A binder for this site on the HIN-200 domain of mouse Pyrin and HIN domain-containing protein 1 faced a mixed chemical problem. Aromatic side chains, which offer surfaces for nonpolar packing, lay among charged and polar groups, which are costly to take out of water unless they find new partners. A minibinder of 92 residues was varied against this surface, and each trial was compared with the best design so far, called the reference. All structures and binding outcomes described here were computed rather than measured.

Target sequence: NVPKEPSEENGHQQGSKKVMVLKVTEPFSYDVTEEKMFHATVATETEFFRVKVFDIVLKEKFIPNKVLTISNYVGCNGFINIYSASSVSEVNDGEPMNIPLSLRKSANRTPKINYLCSKKRGIFVNGVFTVCKKEEKWNYICYEIGDDTGMMEVEVYGRLTNIACNPGDKLRLICFKLIPDEEKAQLRSTTHSNMQVI

Starting binder sequence: ELNVEIDPDMDAYEIQGKIFTEETVKSLITEEYGIENPEIVFPAQPGFSSSESPEGIPDTYILTVRVRTGEDEYRDFIFRYSDSNRIELTEQ

Co-folded model of the target and the binder:
Amino acid sequence: NVPKEPSEENGHQQGSKKVMVLKVTEPFSYDVTEEKMFHATVATETEFFRVKVFDIVLKEKFIPNKVLTISNYVGCNGFINIYSASSVSEVNDGEPMNIPLSLRKSANRTPKINYLCSKKRGIFVNGVFTVCKKEEKWNYICYEIGDDTGMMEVEVYGRLTNIACNPGDKLRLICFKLIPDEEKAQLRSTTHSNMQVI
Amino acid sequence: ELNVEIDPDMDAYEIQGKIFTEETVKSLITEEYGIENPEIVFPAQPGFSSSESPEGIPDTYILTVRVRTGEDEYRDFIFRYSDSNRIELTEQ
């Protein structure tokens, strides 16, 4: 009964949640004002969540395997959004959290392309994919990614077009939006997306 | 005057694409600066100016465009769109 997708919460949440940090990205600038954010994956003992952190001072607390209490956060579009360092405190006392290995593996899993192509609603995708083709347009790059279940297009916009990536490379995608379609689903970057050539 | 319908479910890049089409961008450069059939250097660079929250719709959409005018000659343009329903174009 391990969840395959992150759990979702909606709206302002005043209560607190005890979570373990599973994965954290490096901070990056996401708009022209040089404001920065980073992504994290966190878990309870039964669920995992995707987190957008907009106060980069918190990077020093978001350390893999550390246990945190988060409060006064906002559930938005399938993410937990944290806007202030005051929303996070470290948990040094008490019992360790036991995060099942199956949950850790599920939280870190790259979805298969045929799974993505079958989705009926837009979700946000993290994963590592092999690049098969690259085509430059006037203001974006269209990659084709593939695995043993199929191929699909990924559109990359903005600052991410400056990352050098060629067919044959592996590409880590973070927070790419799935655009569902019965014939040709695709992934698109948003302003909060990031990517890394591996 | 540009009349763009913005849906709350649209991503900022999707909205920007409706505001700054390749055709519109090229036409404005020609009309205001006299460059015929401008050759845009890949890629035009999008930008956004947020005022309320990182998840909200941006207040201002920005596109920076480099046009090749000779072998090592370029001109840089900035397009801006906000609540005026009008695209403002300036040269850097």
């Amino acid at each position: 009964n391990v969840p395959k997708e992150p759990s979702e919460e909606n709206g302002h949440q005043q209560g607190s949640k005890k979570v373990m940090v599973l994965k954290v990205t490096e901070p990056f600038s996401y708009d022209v004002t040089e404001e920065k954010m980073f992504h994290a994956t966190v878990a309870t003992e039964t669920e995992f969540f995707r987190v957008k952190v907009f106060d980069i001072v918190l990077k020093e607390k978001f350390i893999p395997n550390k246990v945190l209490t988060i409060s006064n956060y906002v559930g938005c579009n399938g993410f937990i959004n944290i806007y202030s360092a005051s929303s996070v405190s470290e948990v040094n006392d008490g019992e360790p959290m036991n995060i099942p290995l199956s949950l850790r593996k599920s939280a870190n899993r790259t979805p298969k392309i045929n799974y993505l192509c079958s989705k009926k609603r837009g979700i946000f995708v993290n994963g590592v994919f092999t690049v098969c083709k690259k085509e430059e347009k006037w203001n974006y790059i269209c990659y084709e990614i593939g695995d043993d279940t199929g191929m699909m297009e990924v559109e990359v916009y903005g600052r991410l077009t400056n990352i050098a990536c060629n067919p044959g490379d592996k590409l880590r995608l973070i927070c790419f939006k799935l655009i569902p379609d019965e014939e040709k689903a695709q992934l698109r970057s948003t302003t909060h997306s990031n990517m890394q050539v591996i | 005057e540009l009349n763009v319908e913005i849906d709350p479910d649209m991503d900022a890049y999707e909205i920007q694409g409706k505001i700054f089409t390749e055709e519109t961008v090229k036409s404005l450069i020609t009309e205001e600066y006299g460059i015929e059939n401008p050759e845009i250097v890949f890629p035009a660079q999008p930008g956004f100016s947020s005022s309320e929250s990182p998840e909200g719709i941006p207040d201002t959409y920005i596109l920076t465009v480099r046009v090749r005018t000779g072998e090592d000659e370029y001109r840089d343009f900035i397009f801006r769109y906000s609540d005026s329903n009008r695209i403002e174009l300036t040269e850097q």

The first trial changed alanine 44 to serine in a binder loop. In simulations of the complex, the variant was predicted to bind about as favorably as the starting design, which remained the reference. Ala44 had rested against target Trp138 and Asn139, with a backbone hydrogen bond to Trp138. Serine kept only the Asn139 contact, so the loop apparently tolerated some rearrangement.

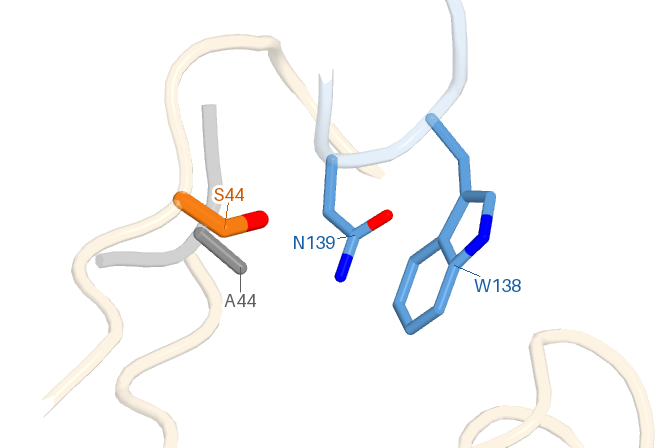
Alanine 44 to serine beside target Trp138 and Asn139, with the old side chain gray, the new one orange and target residues blue. In every panel, a dashed line is a polar contact in that particular model; some don't hold up in repeat predictions, and the text doesn't count them.

The second trial combined methionine 10 to glutamate, proline 46 to phenylalanine and serine 51 to proline. With these substitutions, interaction was predicted to be favored, and the variant became the reference. Loop positions 10 and 51 had no lasting target contact before or after. In the first strand, Pro46 had lain against target Gly158, whereas Phe46 only grazed Val32. These contacts did not explain the gain, and no single substitution could be credited.

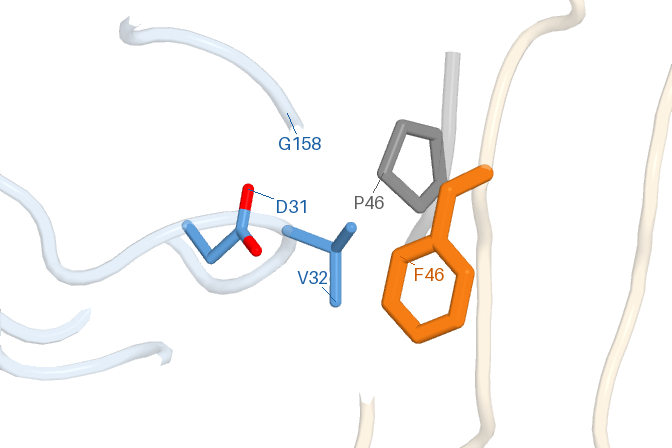
Proline 46 to phenylalanine, with target Asp31, Val32 and Gly158.

Changing tyrosine 13 to lysine, in the first helix, gave a variant predicted to perform worse than the reference. The tyrosine had hydrogen-bonded to target Asp31 and fitted against Tyr157, Gly158, Thr190 and Thr191. Lysine instead lay beside target Arg188, and the binder shifted. Lost ring packing and repulsion between positive charges probably outweighed new salt bridges from binder Asp7 and Asp9 to target Lys177.

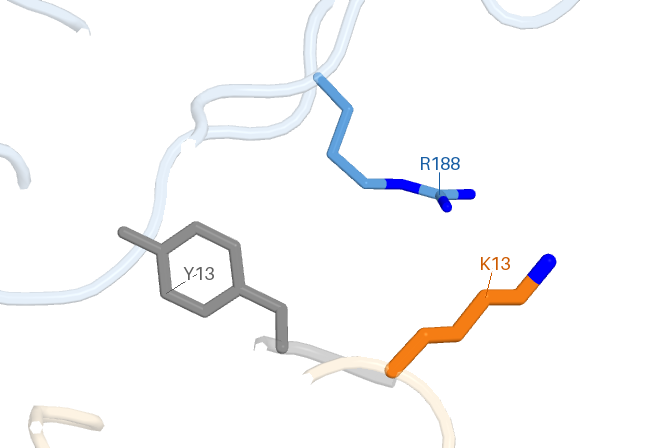
Tyrosine 13 to lysine near target Arg188, with the old binder laid onto the new pose.

The loop substitution of glutamate 55 to phenylalanine showed far poorer predicted binding. Glutamate had formed a salt bridge with target Lys52, hydrogen-bonded to Asn81 and touched Cys76. Phenylalanine lay against target Tyr83 instead, and its uncharged ring was presumably a poor match for the polar groups that had received the carboxylate.

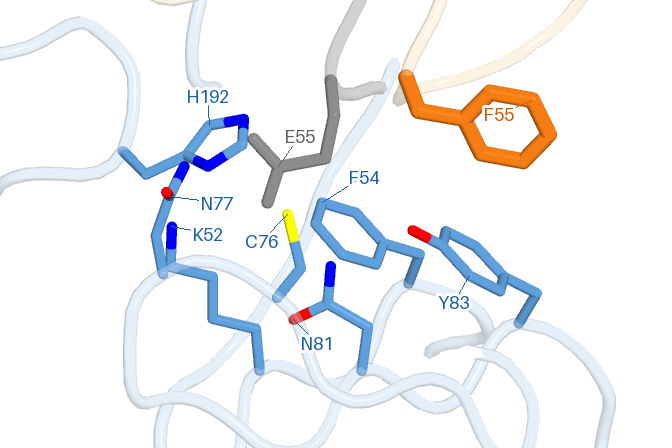
Glutamate 55 to phenylalanine, with target Lys52, Cys76, Asn81 and Tyr83.

Next door, proline 54 to serine was predicted to bind far less favorably than the reference. The binder's proline had nestled against target Phe54 and Tyr83. Serine retained the phenylalanine contact and a backbone hydrogen bond to target His192 but lost Tyr83, while binder Glu55 left Lys52, Cys76 and Asn81 for that tyrosine. Proline probably supplied both a nonpolar surface and a constraint on the loop's shape.

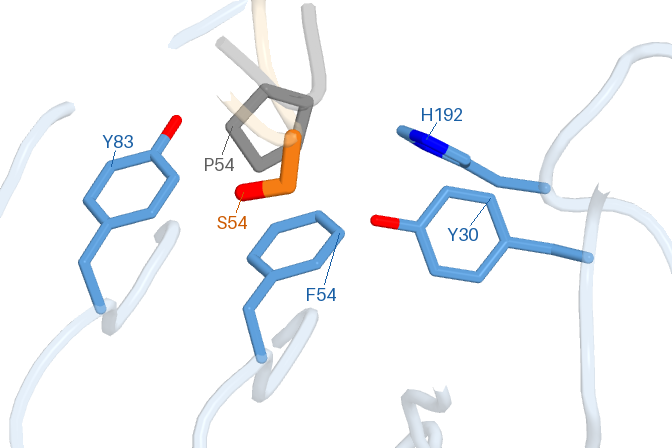
Proline 54 to serine, with target Tyr30, Phe54, Tyr83 and His192.

Under the loop substitution of aspartate 11 to serine, interaction was predicted to be essentially unaffected, and the reference stood. Serine stayed against target Thr190 but gave up the aspartate's hydrogen bonds to Thr191. Either those bonds contributed little, or new contacts, including a salt bridge from binder Glu14 to target Arg188, compensated.

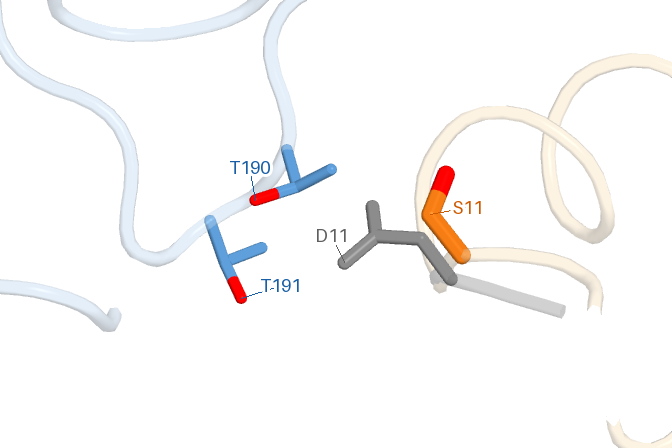
Aspartate 11 to serine, with target Thr190 and Thr191.

Against the target, phenylalanine 42 to tryptophan was predicted to perform worse than the reference. This loop phenylalanine had contacted target Glu136, Lys137, Tyr140 and Ile141. Tryptophan met Lys137 and Trp138, leaving Tyr140 and Ile141 to binder Pro43. Farther away, binder Glu14 switched its salt bridge from target Lys177 to Arg188. The larger ring may have been difficult to accommodate.

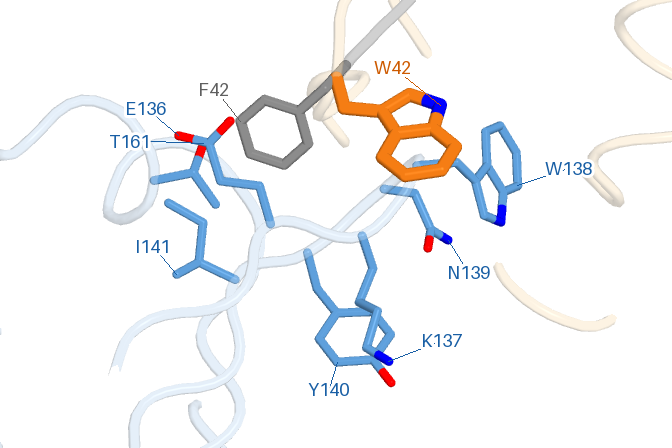
Phenylalanine 42 to tryptophan, with target Glu136 through Ile141 and Thr161.

Aspartate 76 to threonine, in the third strand, showed about the same computed binding and was not kept. Neither residue made persistent contact with the target, which probably explained why removing the charge mattered so little.

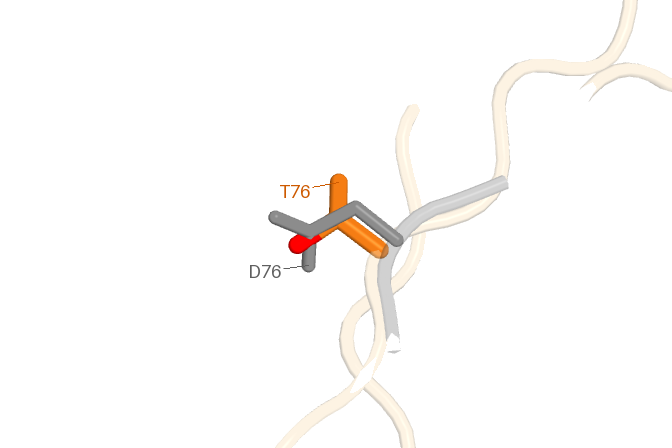
Aspartate 76 to threonine, with no target residue close enough to be drawn.

When leucine 63 was changed to valine in the second strand, the variant was predicted to bind less favorably than the reference. Leucine had pressed against target Trp138, which the shorter valine scarcely reached. Binder Phe46 gained contact with that tryptophan, but this apparently could not replace the packing of the longer aliphatic side chain.

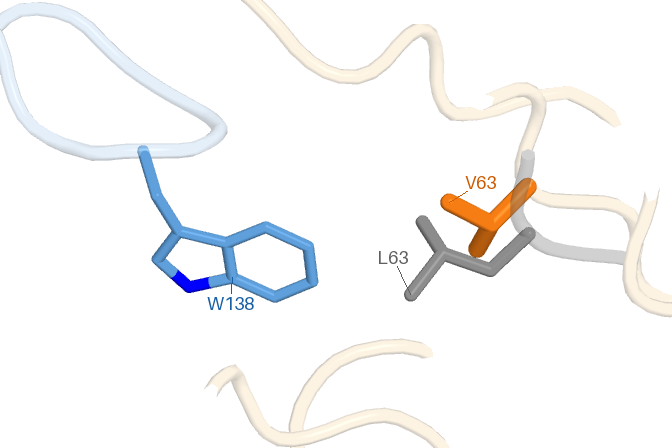
Leucine 63 to valine, with target Trp138.

The tenth trial changed phenylalanine 42 to proline. Interaction was predicted to be favored, and this variant became the reference. Proline kept only the contact with target Glu136, while binder Pro43 settled against Tyr140 and Ile141 and binder Glu14 moved from Lys177 to Arg188. The same rearrangements had accompanied tryptophan, so they could not alone explain the gain. Removing bulk from position 42 was a more consistent explanation.

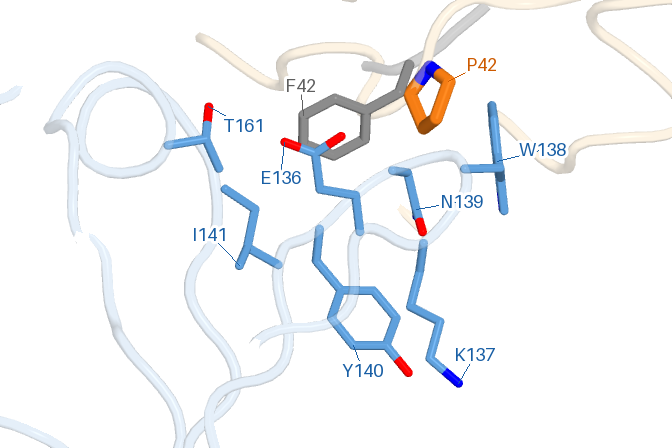
Phenylalanine 42 to proline, with target Glu136 through Ile141 and Thr161.

Glycine 17 to isoleucine, in the first helix, was predicted to perform slightly better than the reference and was carried forward. Glycine had made no stable target contact, whereas isoleucine reached target Tyr157. Binder Glu14 regained its salt bridge to Lys177, although binder Pro54 lost its hydrogen bond to His192. The small benefit may have come from added contact or from replacing glycine, whose flexibility tends to destabilize helices.

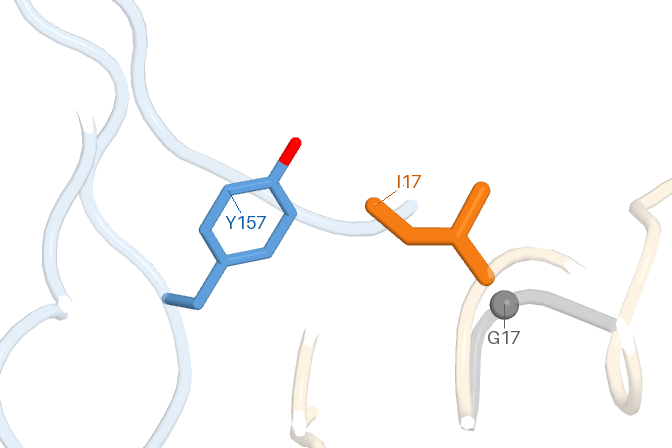
Glycine 17 to isoleucine, with target Tyr157.

Proline 42 to alanine showed essentially unchanged predicted binding, so proline stayed. Alanine touched target Glu136 just as proline had. This suggested that the earlier gain owed more to a small side chain than to proline's rigid ring.

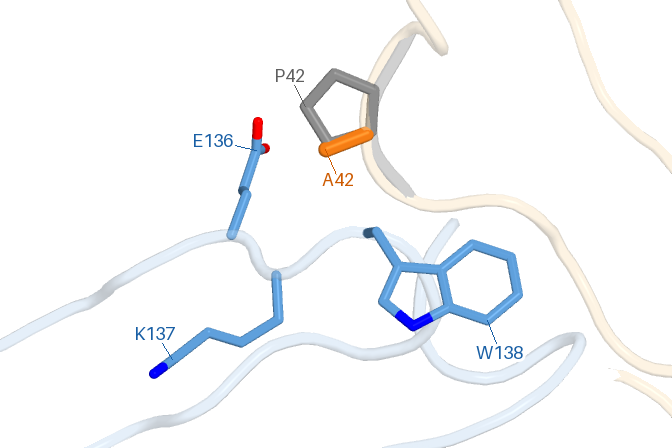
Proline 42 to alanine, with target Glu136, Lys137 and Trp138.

In simulations, phenylalanine 48 to tyrosine was predicted to bind less favorably than the reference. From the first strand, Phe48 had packed against target Tyr30, Asp31 and Thr191 while its backbone hydrogen-bonded to that of Val32. Tyrosine gained a hydrogen bond to the Tyr30 backbone but lost the packing on that residue and the bond to Val32, and binder Ile62 also lost touch with Val32. Accommodating the hydroxyl probably disturbed the strand's fit.

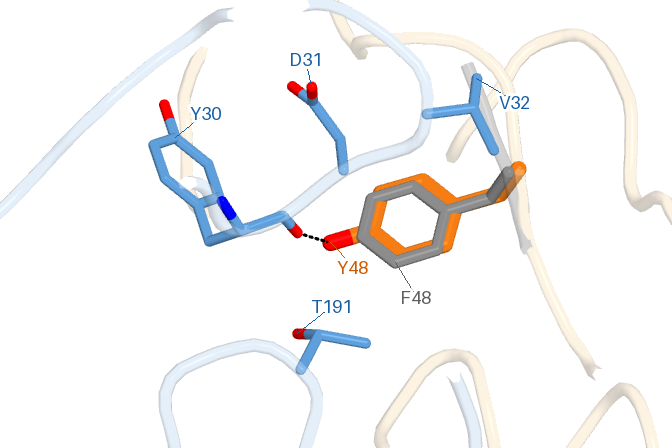
Phenylalanine 48 to tyrosine, with target Tyr30, Asp31, Val32 and Thr191.

With glutamate 22 changed to methionine in the second helix, interaction was expected to be largely unaffected, and glutamate was retained. Both side chains lay against target Trp138, suggesting that this contact did not depend on charge. Binder Glu55 also exchanged its usual partners for target Tyr83 without an overall penalty, a warning against attributing the earlier losses at positions 54 and 55 solely to the broken salt bridge.

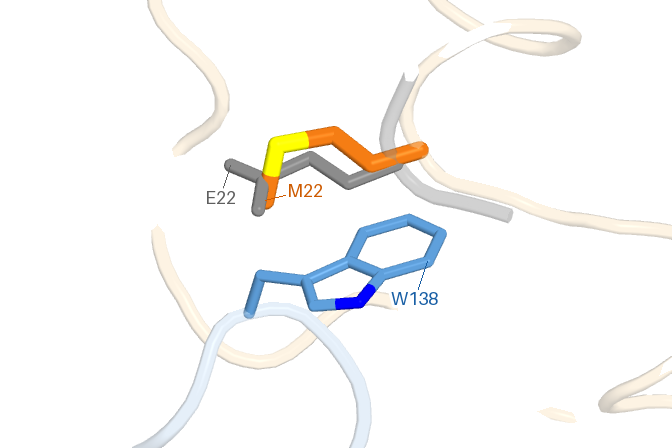
Glutamate 22 to methionine, with target Trp138.

The loop substitution of proline 43 to tyrosine was predicted to perform worse than the reference. Tyrosine preserved proline's contacts with target Asn139, Tyr140, Ile141 and Thr161 and added a hydrogen bond to Glu136. However, binder Pro42 lost contact with Glu136, and binder Gln45 lost its hydrogen bond to target Asn162. The bulkier residue may have made its new contact at its neighbors' expense.

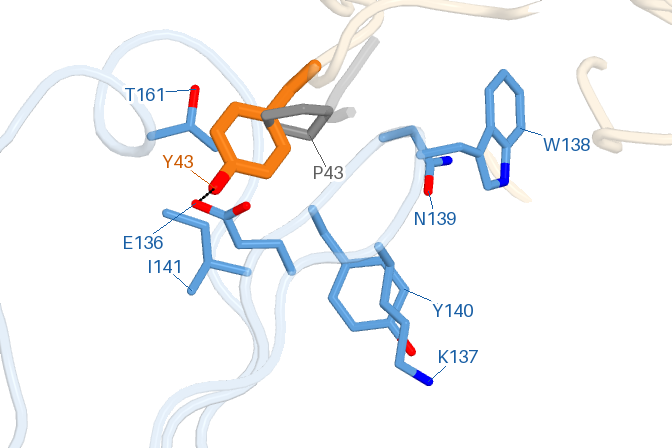
Proline 43 to tyrosine, with target Glu136 through Ile141 and Thr161.

Glutamine 16 to alanine, in the first helix, showed better predicted binding and became the reference. Neither residue engaged the target consistently, and the contact gained lay elsewhere, between binder Ser50 and target Glu35. Alanine's preference for helices might have helped, but the contacts offered no clear explanation.

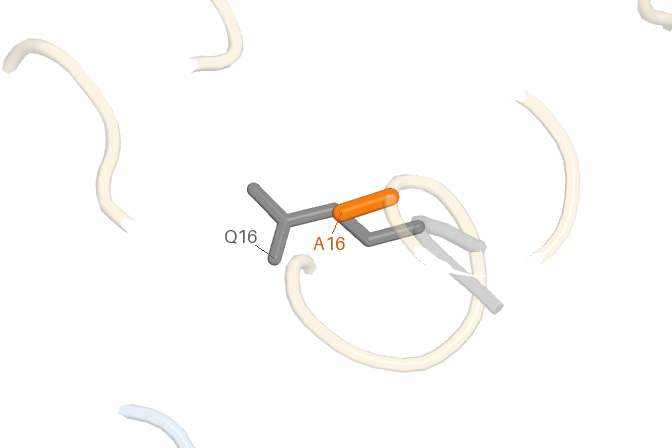
Glutamine 16 to alanine, with no target residue close enough to be drawn.

The loop substitution of serine 49 to alanine gave a variant computed to bind slightly less favorably than the reference. Serine had brushed target Asp31 and Val32, and alanine brushed only Val32. Binder Asp11 lost its hydrogen bonds to target Thr191, and binder Phe48 lost contact with Tyr30. The small cost may have been indirect, although the Asp11 bonds had seemed dispensable earlier.

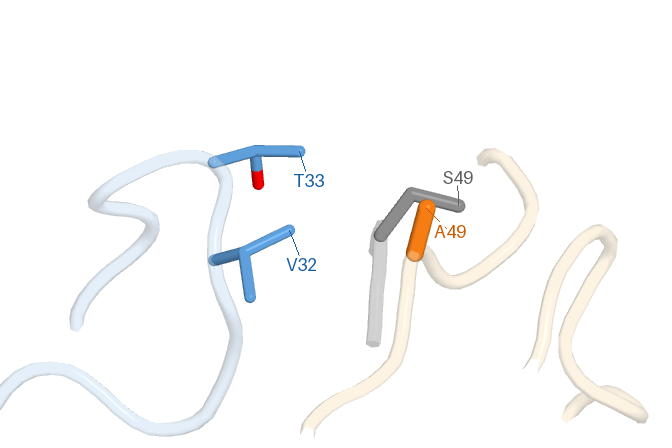
Serine 49 to alanine, with target Val32 and Thr33.

Under the substitution of proline 42 to glycine, interaction was predicted to be about the same, and proline again stayed. Glycine only skimmed target Glu136 and Trp138, while binder Gln45 traded its hydrogen bond to Thr161 for one to the Gly158 backbone. Proline's packing against Glu136 therefore seemed optional, consistent with a position that mainly needed to stay small.

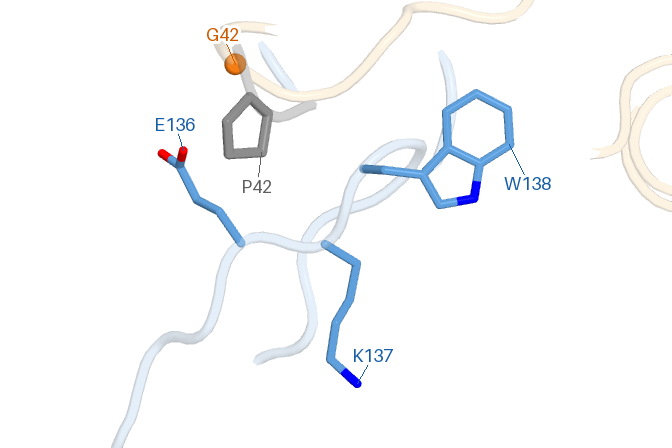
Proline 42 to glycine, with target Glu136, Lys137 and Trp138.

Isoleucine 17 to aspartate was predicted to perform on par with the reference and was not adopted. A hydrogen bond to target Asn139 replaced the packing against Tyr157. This helix position apparently accepted either a polar or a nonpolar contact, so isoleucine's earlier advantage over glycine could not be assigned simply to hydrophobicity.

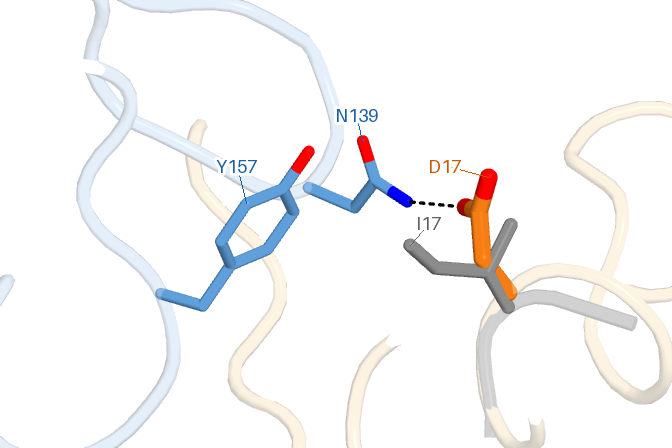
Isoleucine 17 to aspartate, with target Asn139 and Tyr157.

The best design overall was the reference established in the sixteenth trial. It carried methionine 10 to glutamate, glutamine 16 to alanine, glycine 17 to isoleucine, phenylalanine 42 to proline, proline 46 to phenylalanine and serine 51 to proline. Its predicted binding was far better than that of the starting design, and its interface was modelled with confidence.

Final binder sequence: ELNVEIDPDEDAYEIAIKIFTEETVKSLITEEYGIENPEIVPPAQFGFSSPESPEGIPDTYILTVRVRTGEDEYRDFIFRYSDSNRIELTEQ

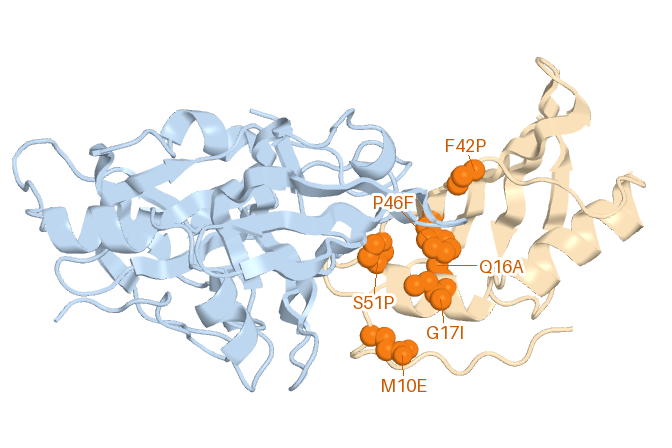
The whole final complex, with the target pale blue, the binder pale orange and side chains that differ from the start as orange spheres.

Taken together, the predictions favored aromatic residues at selected binder positions: tyrosine at 13, against target Tyr157, Gly158, Thr190 and Thr191, and phenylalanine at 48, where the backbone paired with target Val32. They favored proline at 54 against target Phe54 and Tyr83, followed by glutamate at 55 facing target Lys52 and Asn81. Around target Trp138 and its neighbors, they preferred the reach of leucine at binder position 63, proline at 43 and a small residue at 42. Alanine at 16 and either isoleucine or aspartate at 17 suited the first helix, while binder Glu10, Phe46 and Pro51 were supported only as a group, with Phe46 ultimately lying against target Asn139 and Tyr157. Binder positions 11, 22, 44 and 76 tolerated the substitutions tried. The predictions argued most strongly against serine at 54 and phenylalanine at 55. They also disfavored lysine at 13, large rings at 42 or 43, an added hydroxyl at 48, a shorter side chain at 63 and, slightly, alanine at 49.